Designing a nanobody against the Tse2 toxin domain

The site on this target, a Tse2 ADP-ribosyltransferase toxin domain-containing protein from Pseudomonadota, mixes hydrophobic side chains with charges of both signs, many of them on loops. A binder must cover the nonpolar surface while compensating any polar group that it takes out of water.

Target sequence: MFPMEFYILPEELFRLGNSTSPKLANVRARDVDIIEINGIKVIIANGKGISVFDKVGINESPMTGWAWRFAPNTRPPVGLKMVQDKPHHYCISPACNMPVDKYKGLLEEMALIATRVFKKEGKFA

Starting nanobody (VHH): QLQLVESGGGLVQAGGSMRLSCAASRNVEDYEVGWHRQAPGKQRELVAKIFDDDTDYADSVKGRFTISRDNTKNTVYLQMNSLKVEDTAVYYCAAYDIDTFTEYWGQGTQVTVSS

This is the structural model for those sequences.
Amino acid sequence: MFPMEFYILPEELFRLGNSTSPKLANVRARDVDIIEINGIKVIIANGKGISVFDKVGINESPMTGWAWRFAPNTRPPVGLKMVQDKPHHYCISPACNMPVDKYKGLLEEMALIATRVFKKEGKFA
Amino acid sequence: QLQLVESGGGLVQAGGSMRLSCAASRNVEDYEVGWHRQAPGKQRELVAKIFDDDTDYADSVKGRFTISRDNTKNTVYLQMNSLKVEDTAVYYCAAYDIDTFTEYWGQGTQVTVSS
Repeated sequence: MFPMEFYILPEELFRLGNSTSPKLANVRARDVDIIEINGIKVIIANGKGISVFDKVGINESPMTGWAWRFAPNTRPPVGLKMVQDKPHHYCISPACNMPVDKYKGLLEEMALIATRVFKKEGKFA
Repeated sequence: QLQLVESGGGLVQAGGSMRLSCAASRNVEDYEVGWHRQAPGKQRELVAKIFDDDTDYADSVKGRFTISRDNTKNTVYLQMNSLKVEDTAVYYCAAYDIDTFTEYWGQGTQVTVSS
């Protein structure tokens, strides 16, 4: 039953990015919920985060991009967890409330674990 | 709900240029945005798309069309140069949400290229 939390990747997962980066640290307003405390932007740990997909999910994606792979049983950097909110889709989520810059730094660490594997051609229906 | 509004279409002579605009009601950077076109009696085809730093083009428009994005105006542009009569079509802006794959479409803008 969803959502499900993992502290080790339960299967191989993929992120669409460009030829040099999985684009994990490109955190957009829709990716997370943010509150401001004394001028510091803090991400709320509520299961939202940067999207990654299993093999089915990446193959169903309409987007063009380079596929970057994380191996099964990979441990995310301490401070991140995996949240599966629906079939074939996961968020790389903060494990606790944290400053936005800390979250981005952890995502940069996570990106170093990924390997670029193939260029996916996109489709529009 | 994301809303997309195309503008900039019209009549242009072959060899001319035109720029289409797609204004989005929310942050356009959250989406892969594409321009499609449909000529009378033809199937709709992808012309160009943009996500982050990545762009892609149909072979028929490479070197003549340029897609770009201005995140401060939530607007995606299609610069069309060296226009040909075969470029005549209704042009549609479309966007895919990177998280949900929900697609959104504008109502289209007519481009007519006269010889």

All structures and binding outcomes here are computed, and none is measured. Residues are numbered sequentially along each chain, not by an antibody scheme. Each round makes replacements in the baseline, the best binder so far.

1. Predicted binding deteriorates after F51I+D52K. In the starting CDR2, F51 rests against target M63 and D52 forms a salt bridge with target K23. The variant has no reliable pose. Removing the ring or placing lysine near lysine could be responsible, but the two effects cannot be separated. The starting design remains the baseline.

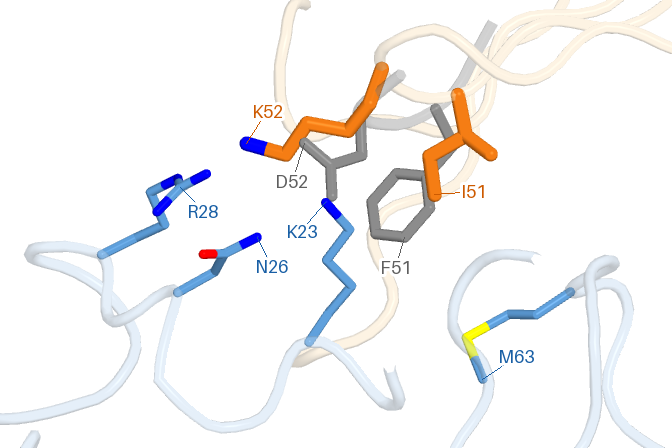
F51I+D52K near target K23, R28 and M63, with old side chains gray, new ones orange and target residues blue. The close-ups each come from a single predicted structure, whose polar contacts are dashed; the description keeps to bonds found in a majority of the models.

2. Against the baseline, D52Y+Y96K wins on predicted affinity. Binder Y52 trades the salt bridge for packing against target G17, N18 and K23. In CDR3, K96 meets target M63, whereas the tyrosine lay against P62 and F124. Binder F51 also gains target L16 and G65, although H36 loses target F124 and F101 loses target F53. Broader CDR2 contact may contribute, but neither replacement is tested alone. Both are carried forward.

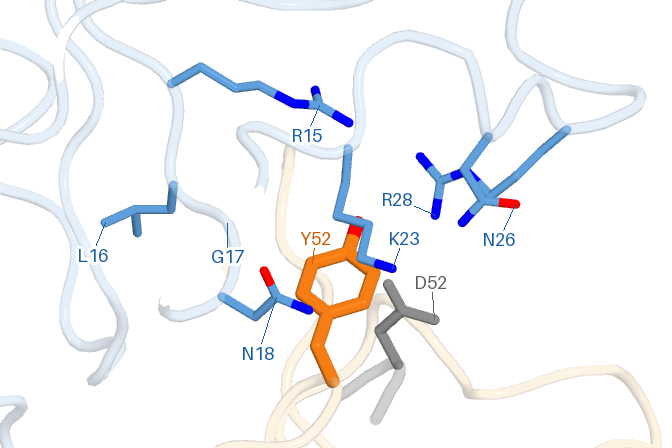
D52Y with target G17, N18, K23 and their neighbours.

3. The E32V+I98V+T102D variant gains predicted affinity. In CDR1, E32 touched target M63 and hydrogen-bonded to the T64 backbone; in a shifted pose, V32 sits against target P62, M63 and F124. Binder V98 still meets target M63, and position 102 has no lasting contact before or after. Valine plausibly suits this nonpolar patch better than a carboxylate, though the gain belongs to the set. All three enter the baseline.

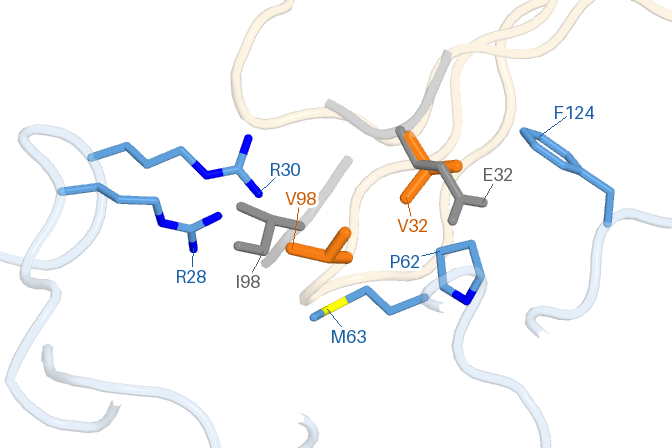
E32V+I98V near target P62, M63 and F124, with the old binder laid onto the new pose.

4. Modelled binding deteriorates sharply after F101L. The baseline's CDR3 phenylalanine lies across target F53, G57, E60, S61 and P62, and the leucine variant cannot be placed with confidence. Since leucine is also hydrophobic, the size and flat face of the ring probably matter. F101 stays.

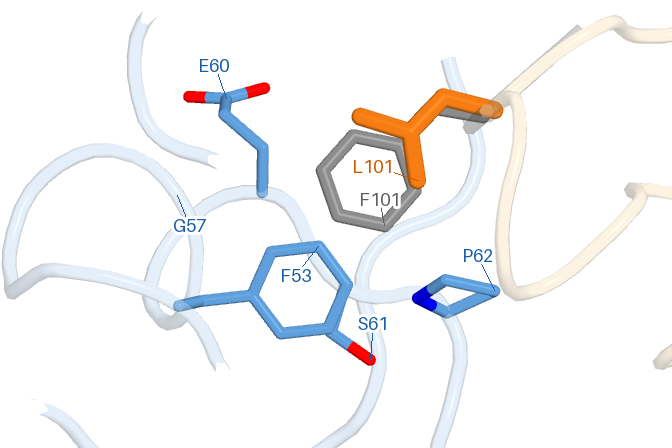
F101L laid onto the earlier design's pose, beside target F53, G57, E60, S61 and P62.

5. Against the baseline, F101R loses heavily on predicted affinity. The arginine only grazes target G57, E60 and S61, giving up F53 and P62 without forming a salt bridge to E60. The pose shifts, and binder V32 loses target P62 and F124. New contacts from binder L46 and K49 to the target's C-terminal tail apparently cannot compensate, and the baseline stands.

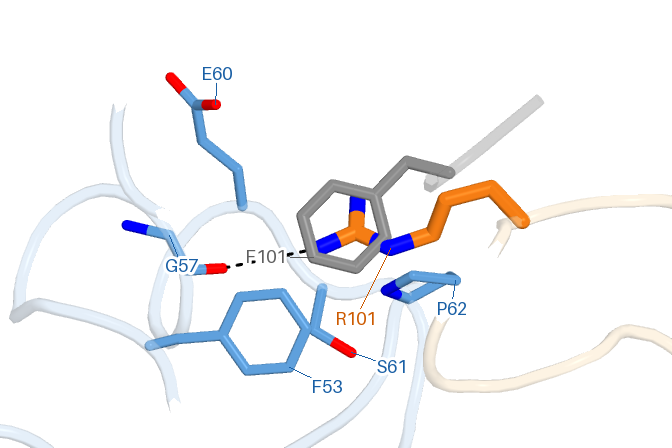
F101R with target F53, G57, E60, S61 and P62.

6. The V98F+F101S+E103M variant loses much of its predicted affinity and is discarded. In the baseline, V98 touches target M63, F101 covers the patch around target F53, and E103 hydrogen-bonds to the backbone of target A125. No dependable pose emerges for the variant. Rounds 4 and 5 suggest that losing the ring is enough to explain this, so little can be said of the other replacements.

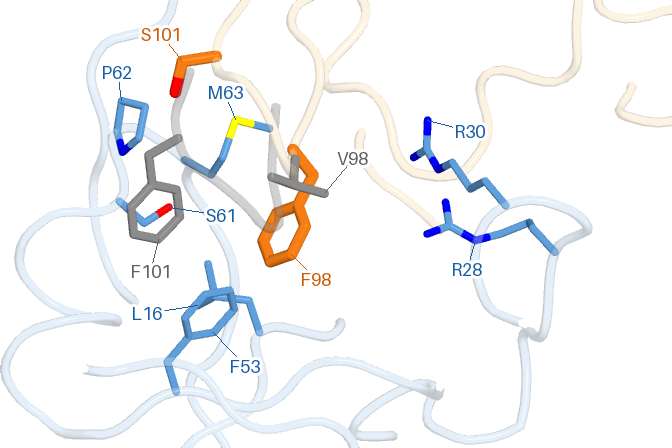
V98F+F101S near target F53, S61, P62 and M63.

7. Computed binding deteriorates greatly after K49F+A94W. Binder K49 donates a hydrogen bond to target T64, which phenylalanine cannot do, and the small binder A94 lies against target F124, where tryptophan may not fit. Both explanations are tentative because the variant's placement is uncertain. Neither replacement is kept.

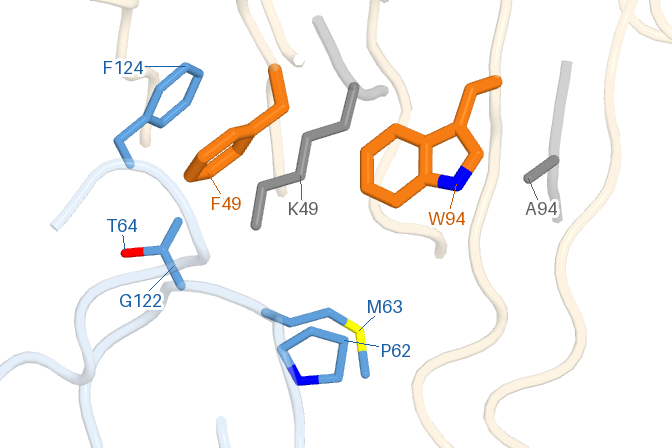
K49F+A94W near target T64, G122 and F124.

8. Against the baseline, Y52Q wins on predicted affinity. In the current pose, the tyrosine only brushes target R28, and glutamine does the same. Elsewhere, binder K96 gains a hydrogen bond to the backbone of target E60, and binder D99 is no longer close to the like charge of target D31. The local contacts do not explain the gain, which may be indirect. Q52 joins the baseline.

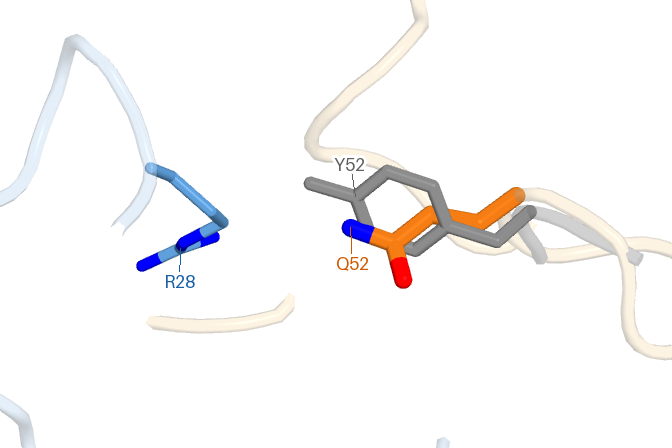
Y52Q beside target R28.

9. The K96Y+V98I+F101L variant suffers a large loss of predicted affinity. Baseline K96 hydrogen-bonds to the backbones of target E60 and K123 while lying against P62 and F124; binder V98 meets target M63. The variant has no trustworthy pose. Two replacements restore starting residues, but F101L is already damaging alone and could account for the result. The baseline is unchanged.

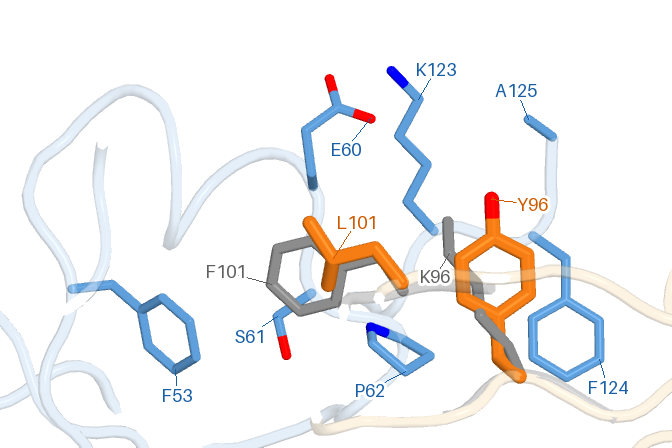
K96Y+F101L laid onto the earlier design's pose, near target F53, E60, P62, K123 and F124.

10. Predicted binding deteriorates severely after V32E+K96F+V98F, and the set is dropped. These replacements return a charge to the position facing target P62, M63 and F124, remove the amine that bonds to the target backbone, and add bulk beside target M63. Any of them could be costly, and the model offers no clear pose to distinguish them.

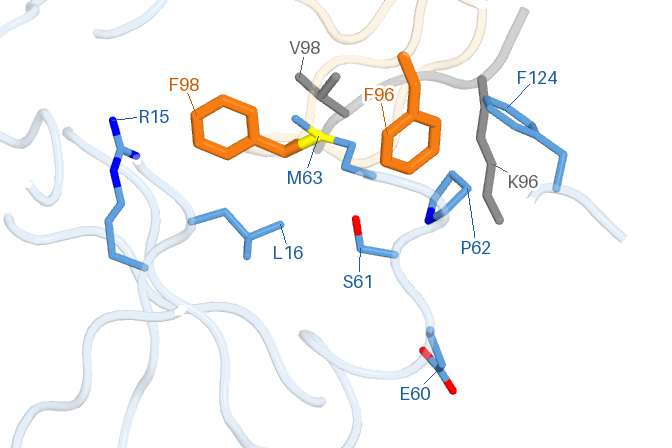
K96F+V98F near target E60, P62, M63 and F124.

11. Against the baseline, V32M loses by a wide margin on predicted affinity. Methionine retains contact with target P62 and F124 but not M63. Binder D99 also loses its hydrogen bond to target S51, and binder E103 its hold on target A125. A longer side chain seems to disturb the surrounding fit even though it is nonpolar. V32 stays.

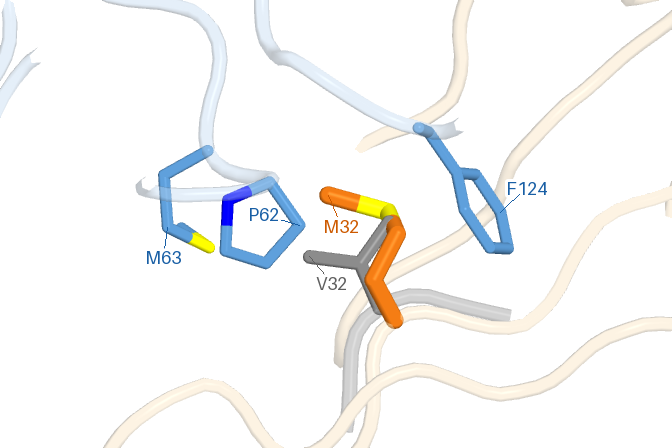
V32M with target P62, M63 and F124.

12. The D30K+K49Q variant loses a great deal of modelled affinity. Baseline D30 forms salt bridges with target R28 and R30, while binder K49 hydrogen-bonds to target T64 and the P62 backbone. The variant cannot be positioned reliably. Lysine at 30 would be expected to repel the arginines, and glutamine at 49 may not reproduce the lysine's bonds, but neither effect is isolated. Both replacements are discarded.

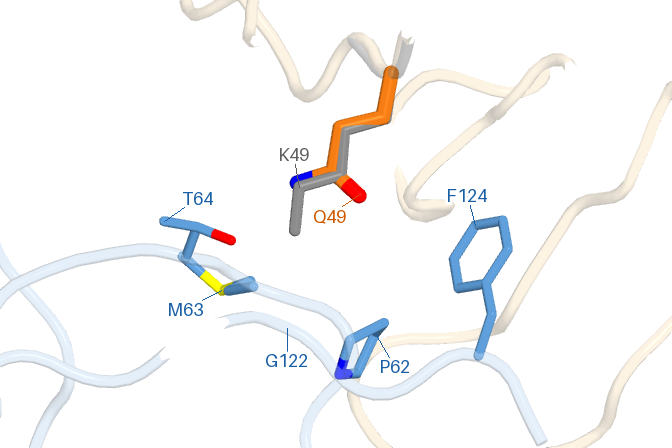
K49Q laid onto the earlier design's pose, near target P62, T64 and F124.

13. Predicted binding improves after Q52D+T100R. Binder position 52, aspartate once more, turns a glancing contact with target R28 into a salt bridge. Binder T100 scarcely reached target K86, and R100 now sits near the like charge of target R30. Binder K49 and W105 gain packing against target F124 and A125, respectively, while binder D99 again approaches target D31. The salt bridge and packing may outweigh the repulsions. Both replacements are carried forward.

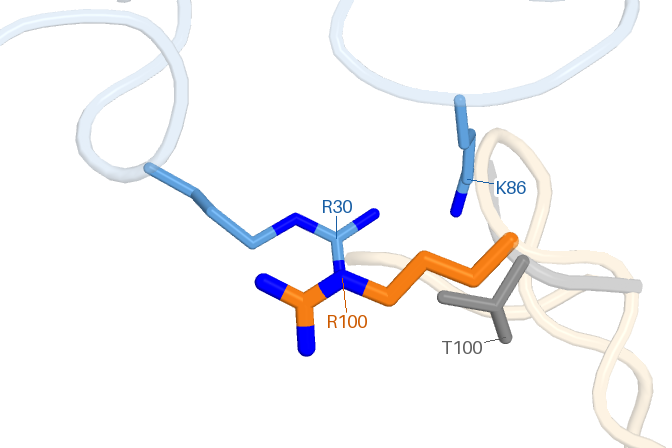
T100R with target R30 and K86.

14. Against the baseline, V32I+A94K loses badly on computed affinity. Binder I32 keeps the valine's partners, and K94 still touches target F124 while adding a hydrogen bond to the A125 backbone. However, binder K49 and K96 lose their respective bonds to target T64 and E60, and binder W105 leaves target A125. The larger side chains may displace their neighbours. The baseline holds.

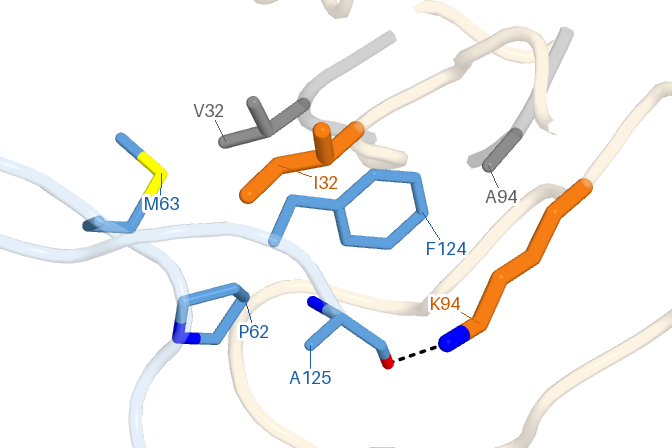
V32I+A94K with target P62, M63, F124 and A125.

15. The F51N+D52L+D99T variant falls far behind in predicted affinity and is set aside. In the baseline, F51 lies against target R28 and M63, D52 pairs with target R28, and D99 bonds to target R30 and S51. No convincing pose remains. Threonine would relieve the repulsion from target D31, but the combined loss of a ring and two acids probably costs more.

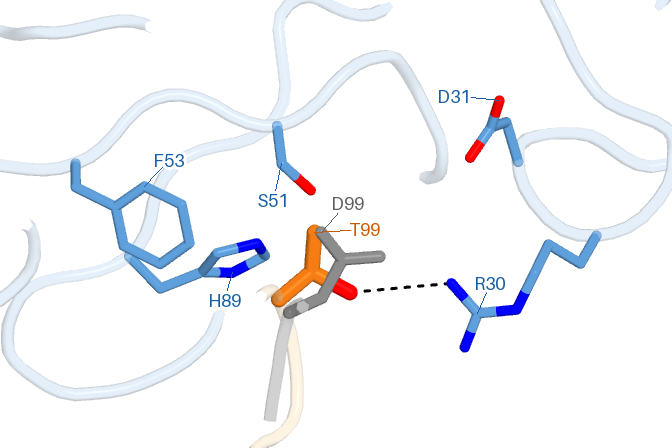
D99T with target R30, D31, S51, F53 and H89.

16. Modelled binding deteriorates steeply after V32W+D56E+V98A, and none is kept. Both baseline valines touch target M63, whereas binder D56 hardly reaches target T64. The variant's binding geometry is unresolved. Tryptophan may crowd position 32, in keeping with round 11, and alanine may leave a gap at 98.

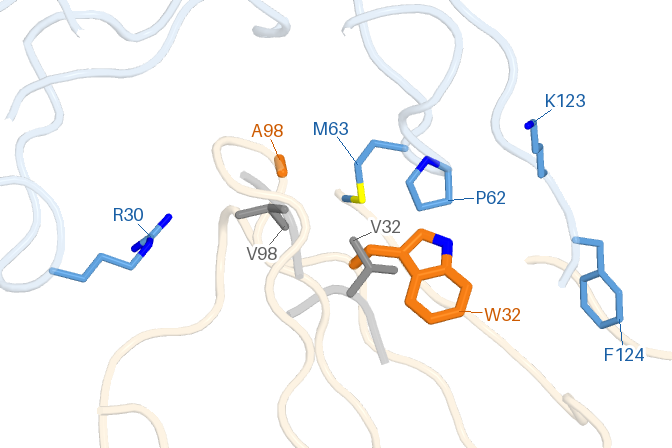
V32W+V98A near target P62, M63 and F124.

17. Against the baseline, V33I+G34A ties on predicted affinity. Both original CDR1 residues skim target F124; afterwards, I33 has no persistent contact and A34 rests against the ring. Binder E103 also gains contact with target F124, but binder L46 and K49 lose it. Packing appears to be redistributed without net benefit, so the baseline is retained.

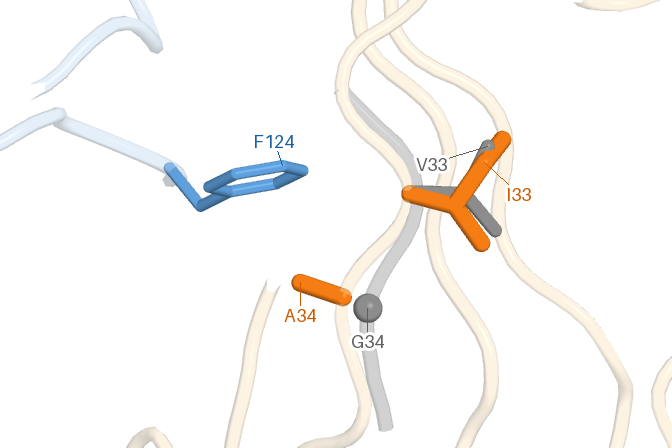
V33I+G34A beside target F124.

18. The D97W+E103P variant loses much of its predicted affinity and is not adopted. Baseline D97 forms a salt bridge with target R30, and binder E103 hydrogen-bonds to the backbone of target A125. The variant yields no secure pose. Both carboxylates are gone and proline may distort CDR3, but the share of each replacement is unknown.

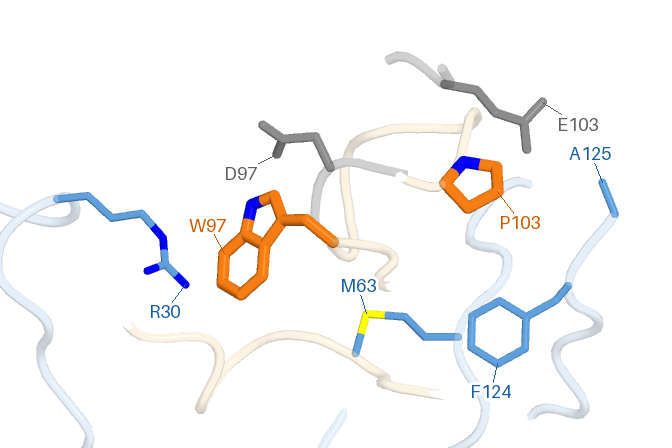
D97W+E103P near target R30, F124 and A125.

The best design is the baseline established in round 13. It carries E32V+Y96K+I98V+T100R+T102D, with position 52 back at aspartate. Its interface is modelled with confidence, and it is predicted to bind far better than the starting design.

Final sequence: QLQLVESGGGLVQAGGSMRLSCAASRNVEDYVVGWHRQAPGKQRELVAKIFDDDTDYADSVKGRFTISRDNTKNTVYLQMNSLKVEDTAVYYCAAKDVDRFDEYWGQGTQVTVSS

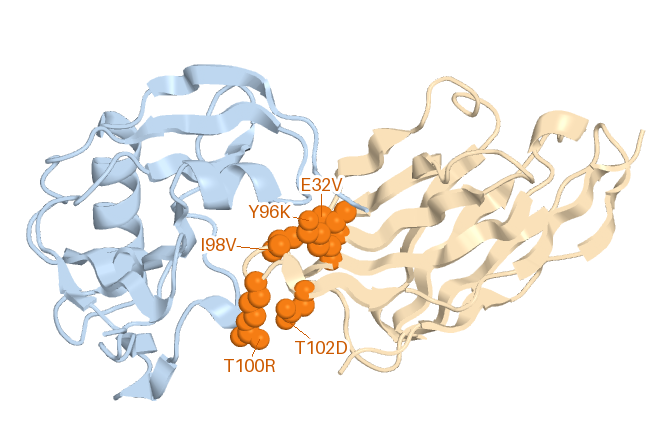
The whole final complex, with the target pale blue, the binder pale orange and side chains that differ from the start as orange spheres.

The predictions favor a closely fitted nonpolar centre. The clearest evidence concerns binder F101, which spans the surface between target F53 and P62 and tolerates neither leucine nor arginine, and binder V32, which meets target P62, M63 and F124 and outperforms methionine. Combined replacements also suggest keeping binder A94 small beside target F124, with a compact V98 and an aromatic F51 against target M63.

Around this centre, the predictions favor acids at binder positions 30, 52, 97 and 99, facing target R28 and R30, although position 52 also accepts neutral residues in earlier baselines. Binder K49, K96 and E103 supply hydrogen bonds, largely to the target backbone. These polar preferences rest mainly on contacts and grouped replacements, and binder R100 and D102 have no demonstrated benefit of their own. The changes to avoid, by these predictions, are removing the ring at 101, adding bulk at 32, 94 or 98, and stripping away the acids and lysines that border the hydrophobic patch.